# Designing a minibinder for a YbjN domain-containing protein

Our target is a bacterial YbjN domain-containing protein.

Target sequence: MDWITEAKRLFRMEKPEHFTNYRHCEECEEHDQTLIGATLDSIGLEELGNPGWDPICFATNEGKKYYMPALIRLSLETLDNDFYFAQLLFHLEYDGENNDLFLSCSPEQRAFIGSFIEFFVLNHAEALEQNYSDSEALRAYGIWSKTPE

Starting binder: VKYRDVLDKFFEHIEEFLKEKLGDNYEEILEAFKERFFGNTSDGYDLEIPAEHAAIKLSNALDYFQRFLAKHGVKLTNKEAKEIKDKIIKELQ

A model of the two together, with the target as the first chain:
């Protein structure tokens, strides 16, 4: 499967005018400006790769969906060093079953993300173990493989 | 709360954890982690942030620290990580 092309199809949307609750605080405003100023095809680890200053943590569900193809791309591009997939897992499993992004996604979007996690579990198990992400991947899969009620 | 104060507490506590786990050999691992953690940016570290942002950022930082330690053969359990997070949050109140 071409994961990036499929992500772009399933998460296709116009770029939002704002990516965070930018009026909430100065941090939200700065993250908003970062995400507004980036593009889907060019955003990289310079913007998203610092766990201490991660705009996606504070993005709205629309903002996260808009950039999902980039998060998929970064996960595939960084298998050997920065391992962005682990950071994506943080966003996917935060709050467990109450993960707001999961609850906001369509069944088709949920199935796609579940399949992407499964792909890493089945095909990149060594990378997951080396990055202490195998348990987190299984937890995220448990969330994103759930049948809608 | 100033984000740099959150980070000062975070590094104080992970240093204590590393001393406990590694004894006198902790400094090399701590320095390597600091280089990795601060590598590309420091622009937002002097901002005031809401308490709820500090909690999320600590969760993210501890998750990252846990993965970093695993690559160096040091185990930080999920229980230990949660205890560190809870202590820091309490101290920042």
């Amino acid at each position: 499967m071409d994961w990036i092309t499929e992500a772009k199809r399933l998460f296709r949307m116009e770029k939002p005018e704002h990516f965070t609750n930018y009026r909430h605080c100065e941090e939200c405003e700065e993250h908003d400006q970062t995400l507004i100023g980036a593009t889907l095809d060019s955003i990289g680890l310079e913007e998203l790769g610092n766990p201490g200053w991660d705009p996606i943590c504070f993005a709205t569900n629309e903002g996260k969906k808009y950039y999902m193809p980039a998060l998929i791309r970064l996960s595939l591009e960084t298998l050997d060093n920065d391992f962005y997939f682990a950071q994506l897992l943080f966003h996917l499993e935060y709050d467990g079953e109450n993960n707001d992004l999961f609850l906001s996604c369509s069944p088709e979007q949920r199935a796609f993300i579940g399949s992407f996690i499964e792909f890493f579990v089945l095909n990149h198990a060594e990378a997951l173990e080396q990055n202490y992400s195998d348990s987190e991947a299984l937890r995220a899969y448990g969330i994103w493989s759930k049948t809608p009620e | 709360v100033k984000y740099r104060d959150v980070l000062d507490k975070f590094f104080e506590h992970i240093e204590e954890f590393l001393k406990e786990k590694l004894g006198d050999n902790y400094e090399e691992i701590l320095e390597a982690f600091k280089e990795r953690f601060f590598g590309n940016t420091s622009d937002g570290y002097d901002l005031e942030i809401p308490a709820e942002h500090a909690a999320i950022k600590l969760s993210n930082a501890l998750d990252y620290f846990q993965r970093f330690l695993a690559k160096h053969g040091v185990k930080l359990t999920n229980k230990e990580a949660k205890e560190i997070k809870d202590k820091i949050i309490k101290e920042l109140q």

Every structure and outcome here is a computed prediction, and no affinity has been measured.

## Variant 1

We begin with binder edits F37->R, K57->F and R67->Y. F37, in helix 2, rests on target P51 and G52. In helix 3, K57 pairs with target E27 and hydrogen-bonds to the G52 backbone, while R67 touches target A86 and N131.

This form of the binder is predicted to grip the target far less tightly. No reliable pose emerges, so we cannot trace contacts, though phenylalanine could not replace the lysine's polar bonds. We keep the starting design.

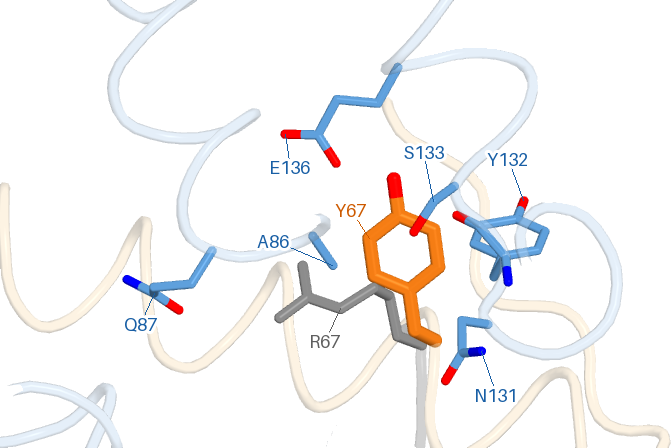
R67->Y, overlaid on the earlier pose near target A86 and N131, with the old side chain gray, the new one orange and target residues blue. In every panel, a dashed line is a polar contact in that particular model; only those that persist from model to model count as bonds in the text.

## Variant 2

Next come Y3->A, R36->W and Q66->L. Binder Y3, in helix 1, hydrogen-bonds to the target's G52 backbone and leans on W53. R36 forms a salt bridge with target D82, and Q66 touches target Y132.

With these edits, the modelled complex seems much more loosely bound. L66 still meets Y132, but A3 loses touch and W36 trades the salt bridge for contact with target P51. Either loss could matter. The starting design stays.

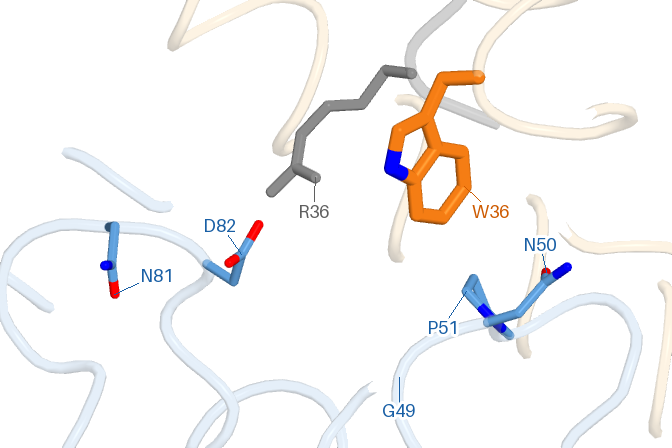
R36->W, with target P51 and D82.

## Variant 3

Binder L47 sits in the loop before helix 3, against target E26, E30 and W53. Introduce L47->F, and what you get is a predicted decline in binding.

The ring keeps those neighbors and adds target E27, while binder H53 stops resting against E27. Perhaps the extra bulk disturbs that fit. We leave this edit behind.

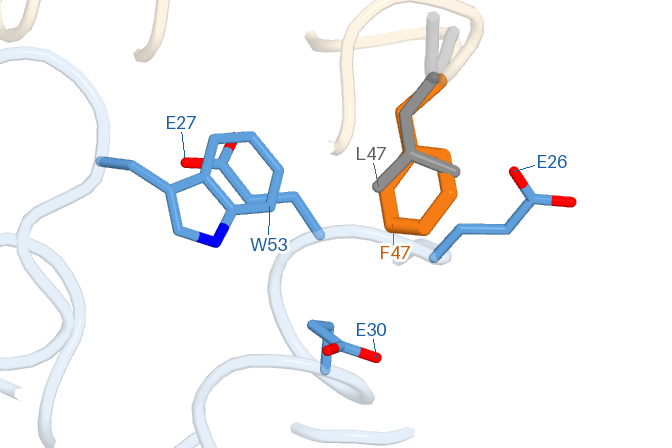
L47->F, with target E26, E27, E30 and W53.

## Variant 4

Now take F17->W, R36->E and L47->V. Binder F17, in helix 1, has no lasting target contact, R36 pairs with target D82, and L47 lies against target E26, E30 and W53.

If these edits are applied, binding is expected to go down. W17 stays clear of the target, V47 no longer reaches E30, and E36 loses the salt bridge. An acid plausibly suits D82 poorly, but we cannot separate the effects. The starting design remains.

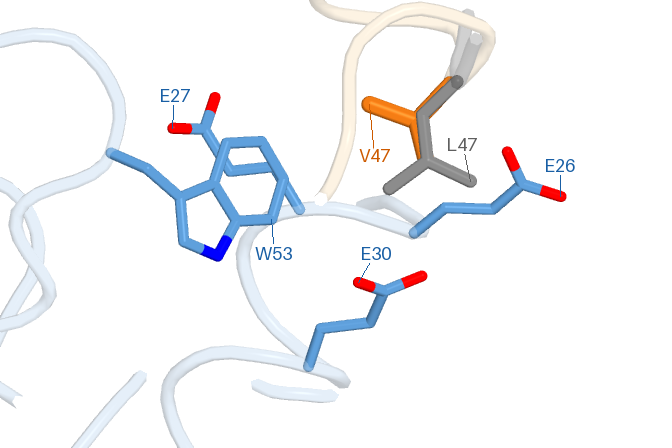
L47->V, with target E26, E30 and W53.

## Variant 5

Here we have L47->H, E52->D and N60->K. Binder L47 lies against target W53, and E52 hydrogen-bonds to target H24. N60, in helix 3, hydrogen-bonds to target Q87 and the P51 backbone.

Together, the edits greatly weaken predicted binding. H47 gains a hydrogen bond to target E26 and K60 a salt bridge with target D54, but the bonds made by E52 and N60 disappear. The new polar contacts apparently cannot compensate, and we discard the set.

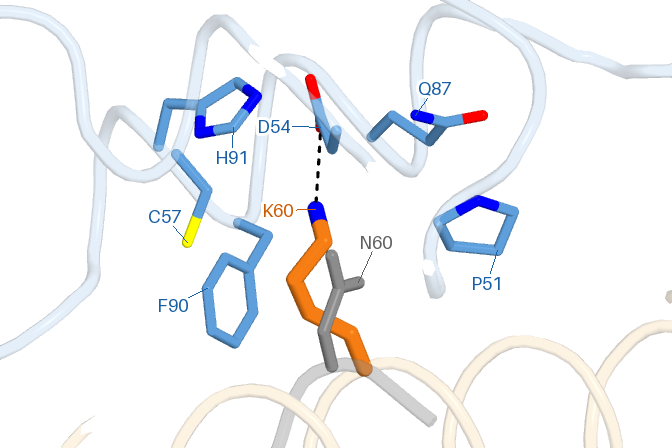
N60->K, with target P51, D54, Q87 and F90.

## Variant 6

Consider F37->L, S59->V and N78->D. Binder F37 covers target P51 and G52, S59 touches target F90, and N78, in helix 4, grazes target R139.

The variant is predicted to be roughly affinity-preserving. L37 keeps P51, V59 keeps F90, and D78 makes no lasting contact. Modest hydrophobic side chains seem acceptable at 37 and 59, but we stay with the starting design.

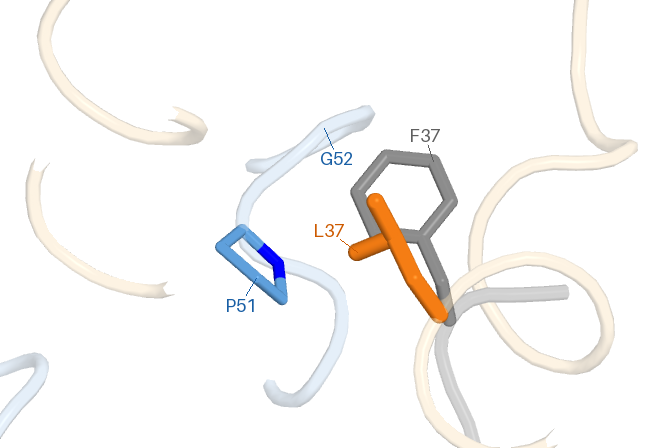
F37->L, with target P51 and G52.

## Variant 7

Binder G39, in the loop after helix 2, has no regular partner on the target. The G39->K form of the binder is predicted to grip more tightly.

The lysine forms a salt bridge with target D82, and neighboring binder residues N40 and S42 pick up target N50 and W53. Placing a positive charge within reach of that acid is the likely benefit. This becomes the best design so far.

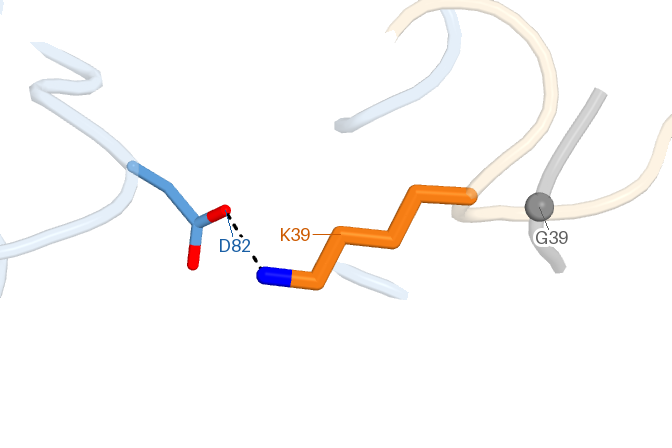
G39->K, with target D82.

## Variant 8

Binder R67, in helix 3, now rests against target A86. With R67->Q, the overall complex seems far more loosely bound in the prediction.

Glutamine still touches A86, while binder N60 loses its hydrogen bond to target Q87. That hardly explains so large a drop, though arginine's length or charge may matter on this acidic target. We keep R67.

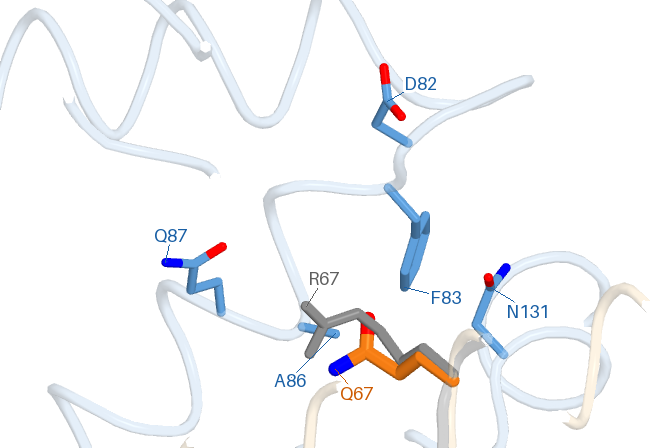
R67->Q, with the old binder overlaid on the new pose near target A86 and Q87.

## Variant 9

Our next edits are D43->P in the binder's loop, and Q66->R and A70->G in helix 3. Neither D43 nor Q66 currently holds a target contact, while A70 touches target Y132.

Introduce all three, and you get a predicted improvement in binding. P43 settles against target W53. R66 pairs with target E136 and hydrogen-bonds to the Y132 backbone, and G70's backbone bonds to Y132 too. Each could contribute, so we carry all three into the best design so far.

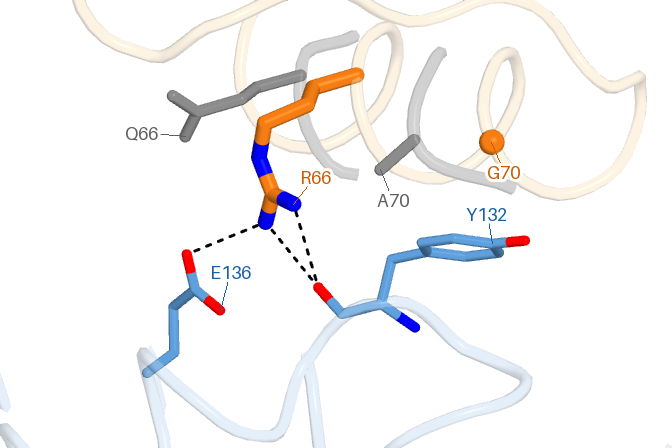
Q66->R and A70->G, with target Y132 and E136.

## Variant 10

We turn to I49->K, E52->K and K71->R. Binder I49, in the loop, touches target E27, and E52 brushes target H24. K71, in helix 3, hydrogen-bonds to target N131 and lies against Y132.

If these are applied, predicted binding goes down sharply. K49 pairs with target E26 and K52 touches H24, but R71 loses N131, and binder Y3 lets go of target G52 and W53. Those losses may outweigh the added salt bridge. We keep none of these edits.

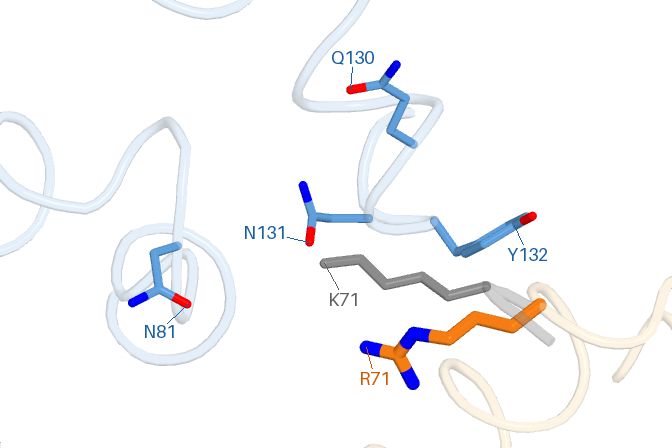
K71->R, with target N131 and Y132.

## Variant 11

Now for P43->E, N60->M and K71->N. Binder P43 rests on target W53, N60 hydrogen-bonds to target P51 and Q87, and K71 to target N131.

This combination weakens binding in the model. M60 fits against target C57 and F90 but cannot reproduce asparagine's hydrogen bonds, while E43 and N71 only skim their neighbors. Any of these could be responsible. The best design so far is unchanged.

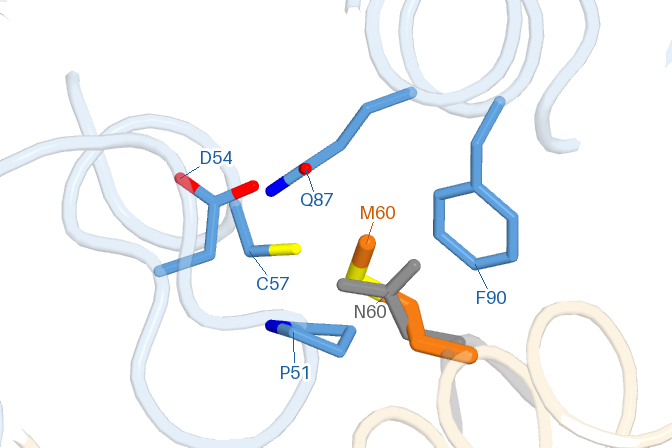
N60->M, with target P51, C57, Q87 and F90.

## Variant 12

Take L47->V, I49->V and A61->S. Binder L47 contacts target E26, E27, E30 and W53, I49 touches E27, and A61, in helix 3, grazes target P51.

This variant comes out as affinity-enhancing in the prediction. V47 retains leucine's partners, while V49 and S61 make only light contact. Binder E48 gains a backbone hydrogen bond to target E26, so smaller side chains may help the loop settle. L47->V also appeared in variant 4, with different companions, so its own effect is unresolved. We adopt all three.

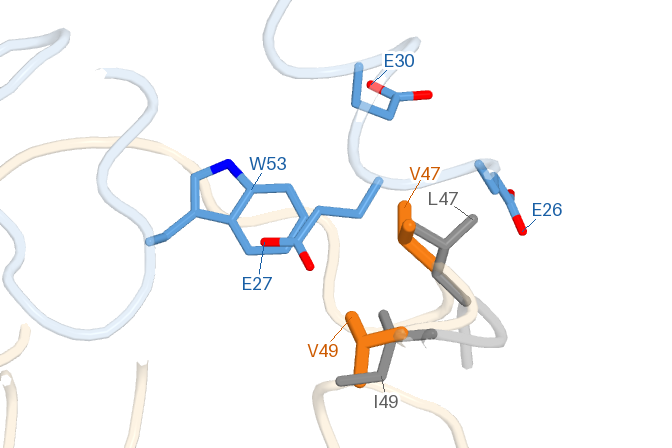
L47->V and I49->V, with target E26, E27, E30 and W53.

## Variant 13

Next are Y3->T, K57->L and S59->W. Binder Y3 and K57 both hydrogen-bond to the target's G52 backbone and touch W53. K57 also pairs with target E27, and S59 meets target F90.

This form is expected to grip far less tightly, and the model cannot place it with confidence. Lost polar anchors or crowding by tryptophan are plausible causes. The best design so far stands.

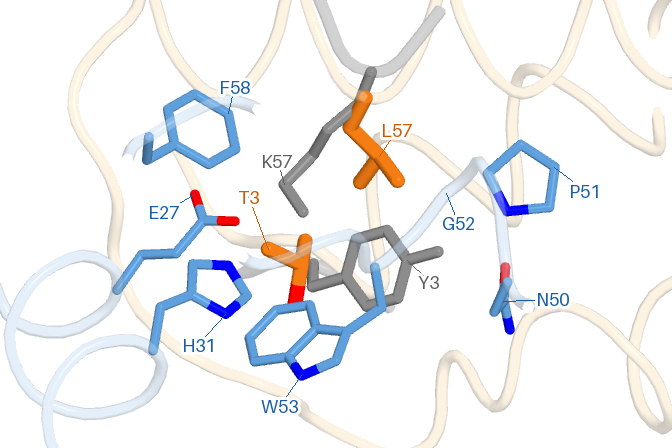
K57->L and Y3->T, overlaid on the earlier pose near target E27, G52 and W53.

## Variant 14

Binder D63, in helix 3, sits close to another negative charge, target E136. With D63->S, the modelled complex seems about as tightly bound.

Serine removes the charge but finds no lasting partner, and small gains and losses appear elsewhere. The repulsion probably costs little. We retain D63.

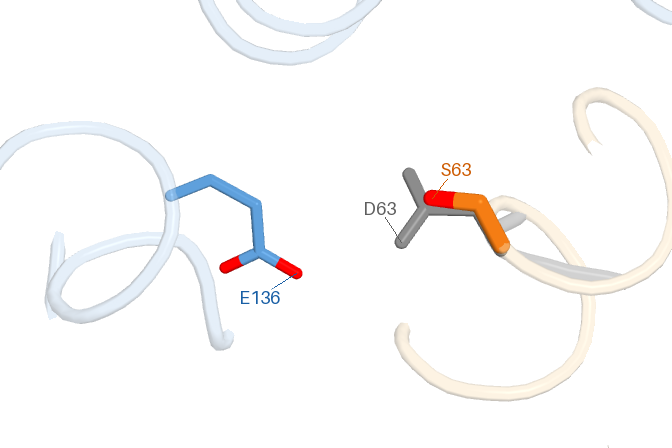
D63->S, with target E136.

## Variant 15

Here the edits are N40->K, E48->D and R66->Q. In the binder's loop, N40 touches target L45, and E48's backbone bonds to target E26. R66 holds target Y132 and E136.

Introduce these, and you get a steep predicted decline in binding. K40 extends to target E46 and G49. D48 keeps the backbone bond but brings its charge near E26, and Q66 loses both partners. Repulsion and the missing salt bridge may both contribute. We set them aside.

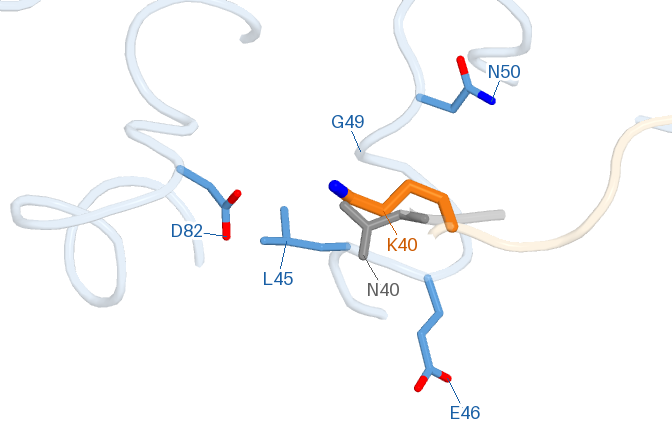
N40->K, with target L45, E46 and G49.

## Variant 16

Consider V49->K, S59->F and N60->Y. Binder V49 brushes target E27, S59 and N60 both touch target F90, and N60 hydrogen-bonds to the target's P51 backbone.

If these are applied, binding is predicted to fall a long way. No trustworthy pose remains to inspect, but adjacent aromatic rings may overfill the space beside F90. We keep the best design so far.

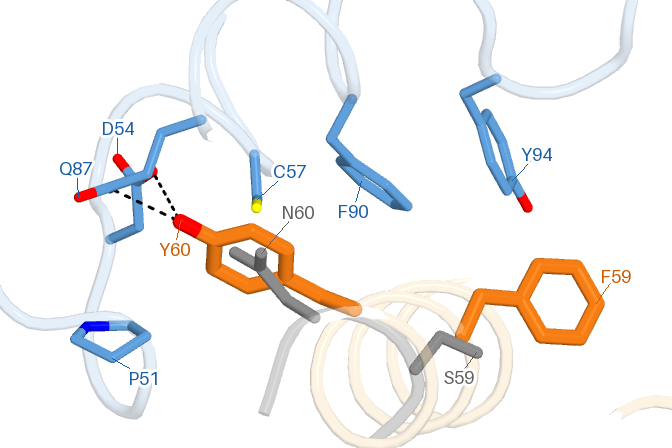
N60->Y and S59->F, with target P51, Q87 and F90.

## Variant 17

Binder Y64, in helix 3, lies against target P51. Y64->F has essentially no effect on predicted binding.

Phenylalanine keeps the contact with proline, which suggests the ring does the work and the hydroxyl is dispensable. With nothing gained, Y64 stays.

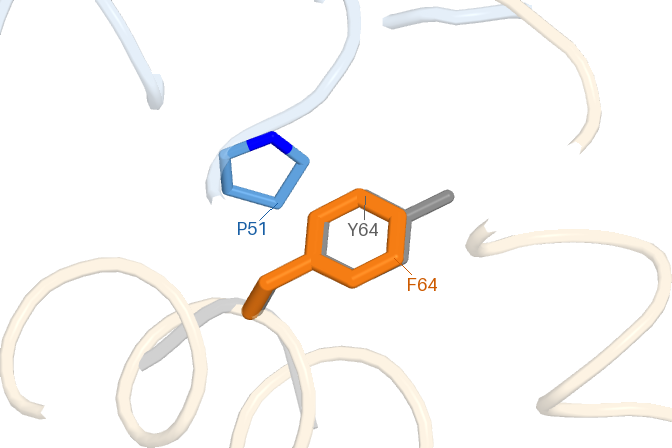
Y64->F, with target P51.

## Variant 18

We return to the binder's loop with K39->F, N40->L and P43->D. K39 pairs with target D82, N40 touches target L45, and P43 rests on target W53.

The prediction marks this variant as strongly affinity-lowering. The binder takes a different pose, with F39 and L40 just grazing target R139 and D43 out of contact. The original loop contacts probably help position it, so we do not take these edits forward.

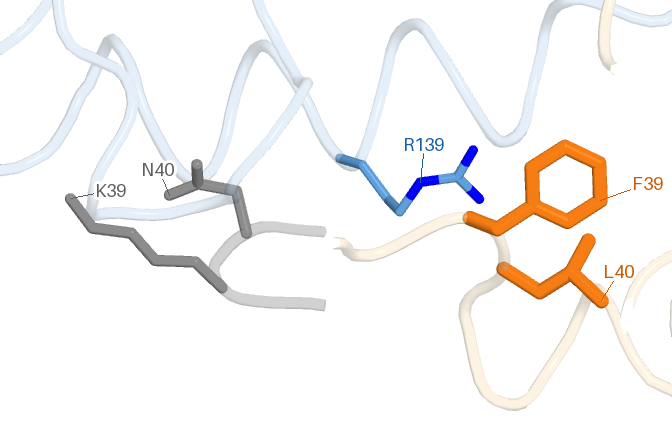
K39->F and N40->L, with the old binder overlaid on the new pose near target R139.

## What the predictions favor

The best design overall is variant 12, carrying G39->K, D43->P, L47->V, I49->V, A61->S, Q66->R and A70->G. It has a confidently modelled interface and is predicted to bind far better than the start.

Final binder: VKYRDVLDKFFEHIEEFLKEKLGDNYEEILEAFKERFFKNTSPGYDVEVPAEHAAIKLSNSLDYFRRFLGKHGVKLTNKEAKEIKDKIIKELQ

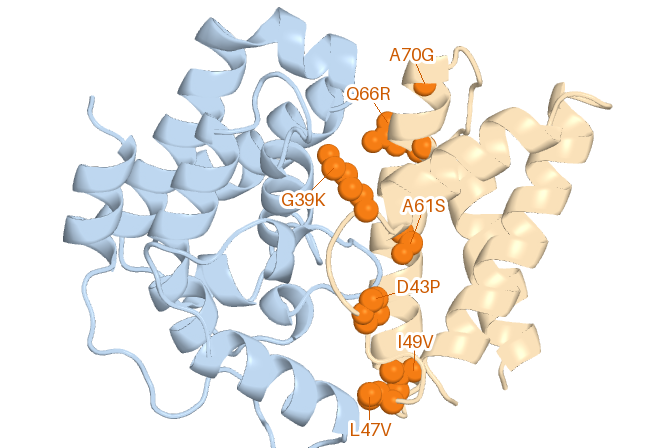
The whole final complex, with the target pale blue, the binder pale orange and side chains that differ from the start as orange spheres.

The predictions favor positive charges placed to meet particular target acids: binder R36 and K39 at D82, K57 at E27, and R66 at E136. They also favor binder R67 beside target A86 and Y132, and K71 bonding to target N131. Of these, only K39 and R67 are supported by single edits.

Around the target's P51 to W53 loop, the favored binder offers hydrogen bonds from Y3, K57 and N60, and nonpolar surfaces from F37, P43, V47 and an aromatic ring at 64. Binder H53 and I56 cover target F58, though neither is varied here.

The predictions argue against phenylalanine at binder position 47 and glutamine at 67. Less directly, they discourage bulky rings at 59 and 60, replacing K57, and adding charge at the expense of existing hydrogen bonds. They favor compact side chains where space seems tight, and charged ones that reach a partner while preserving the contacts around them.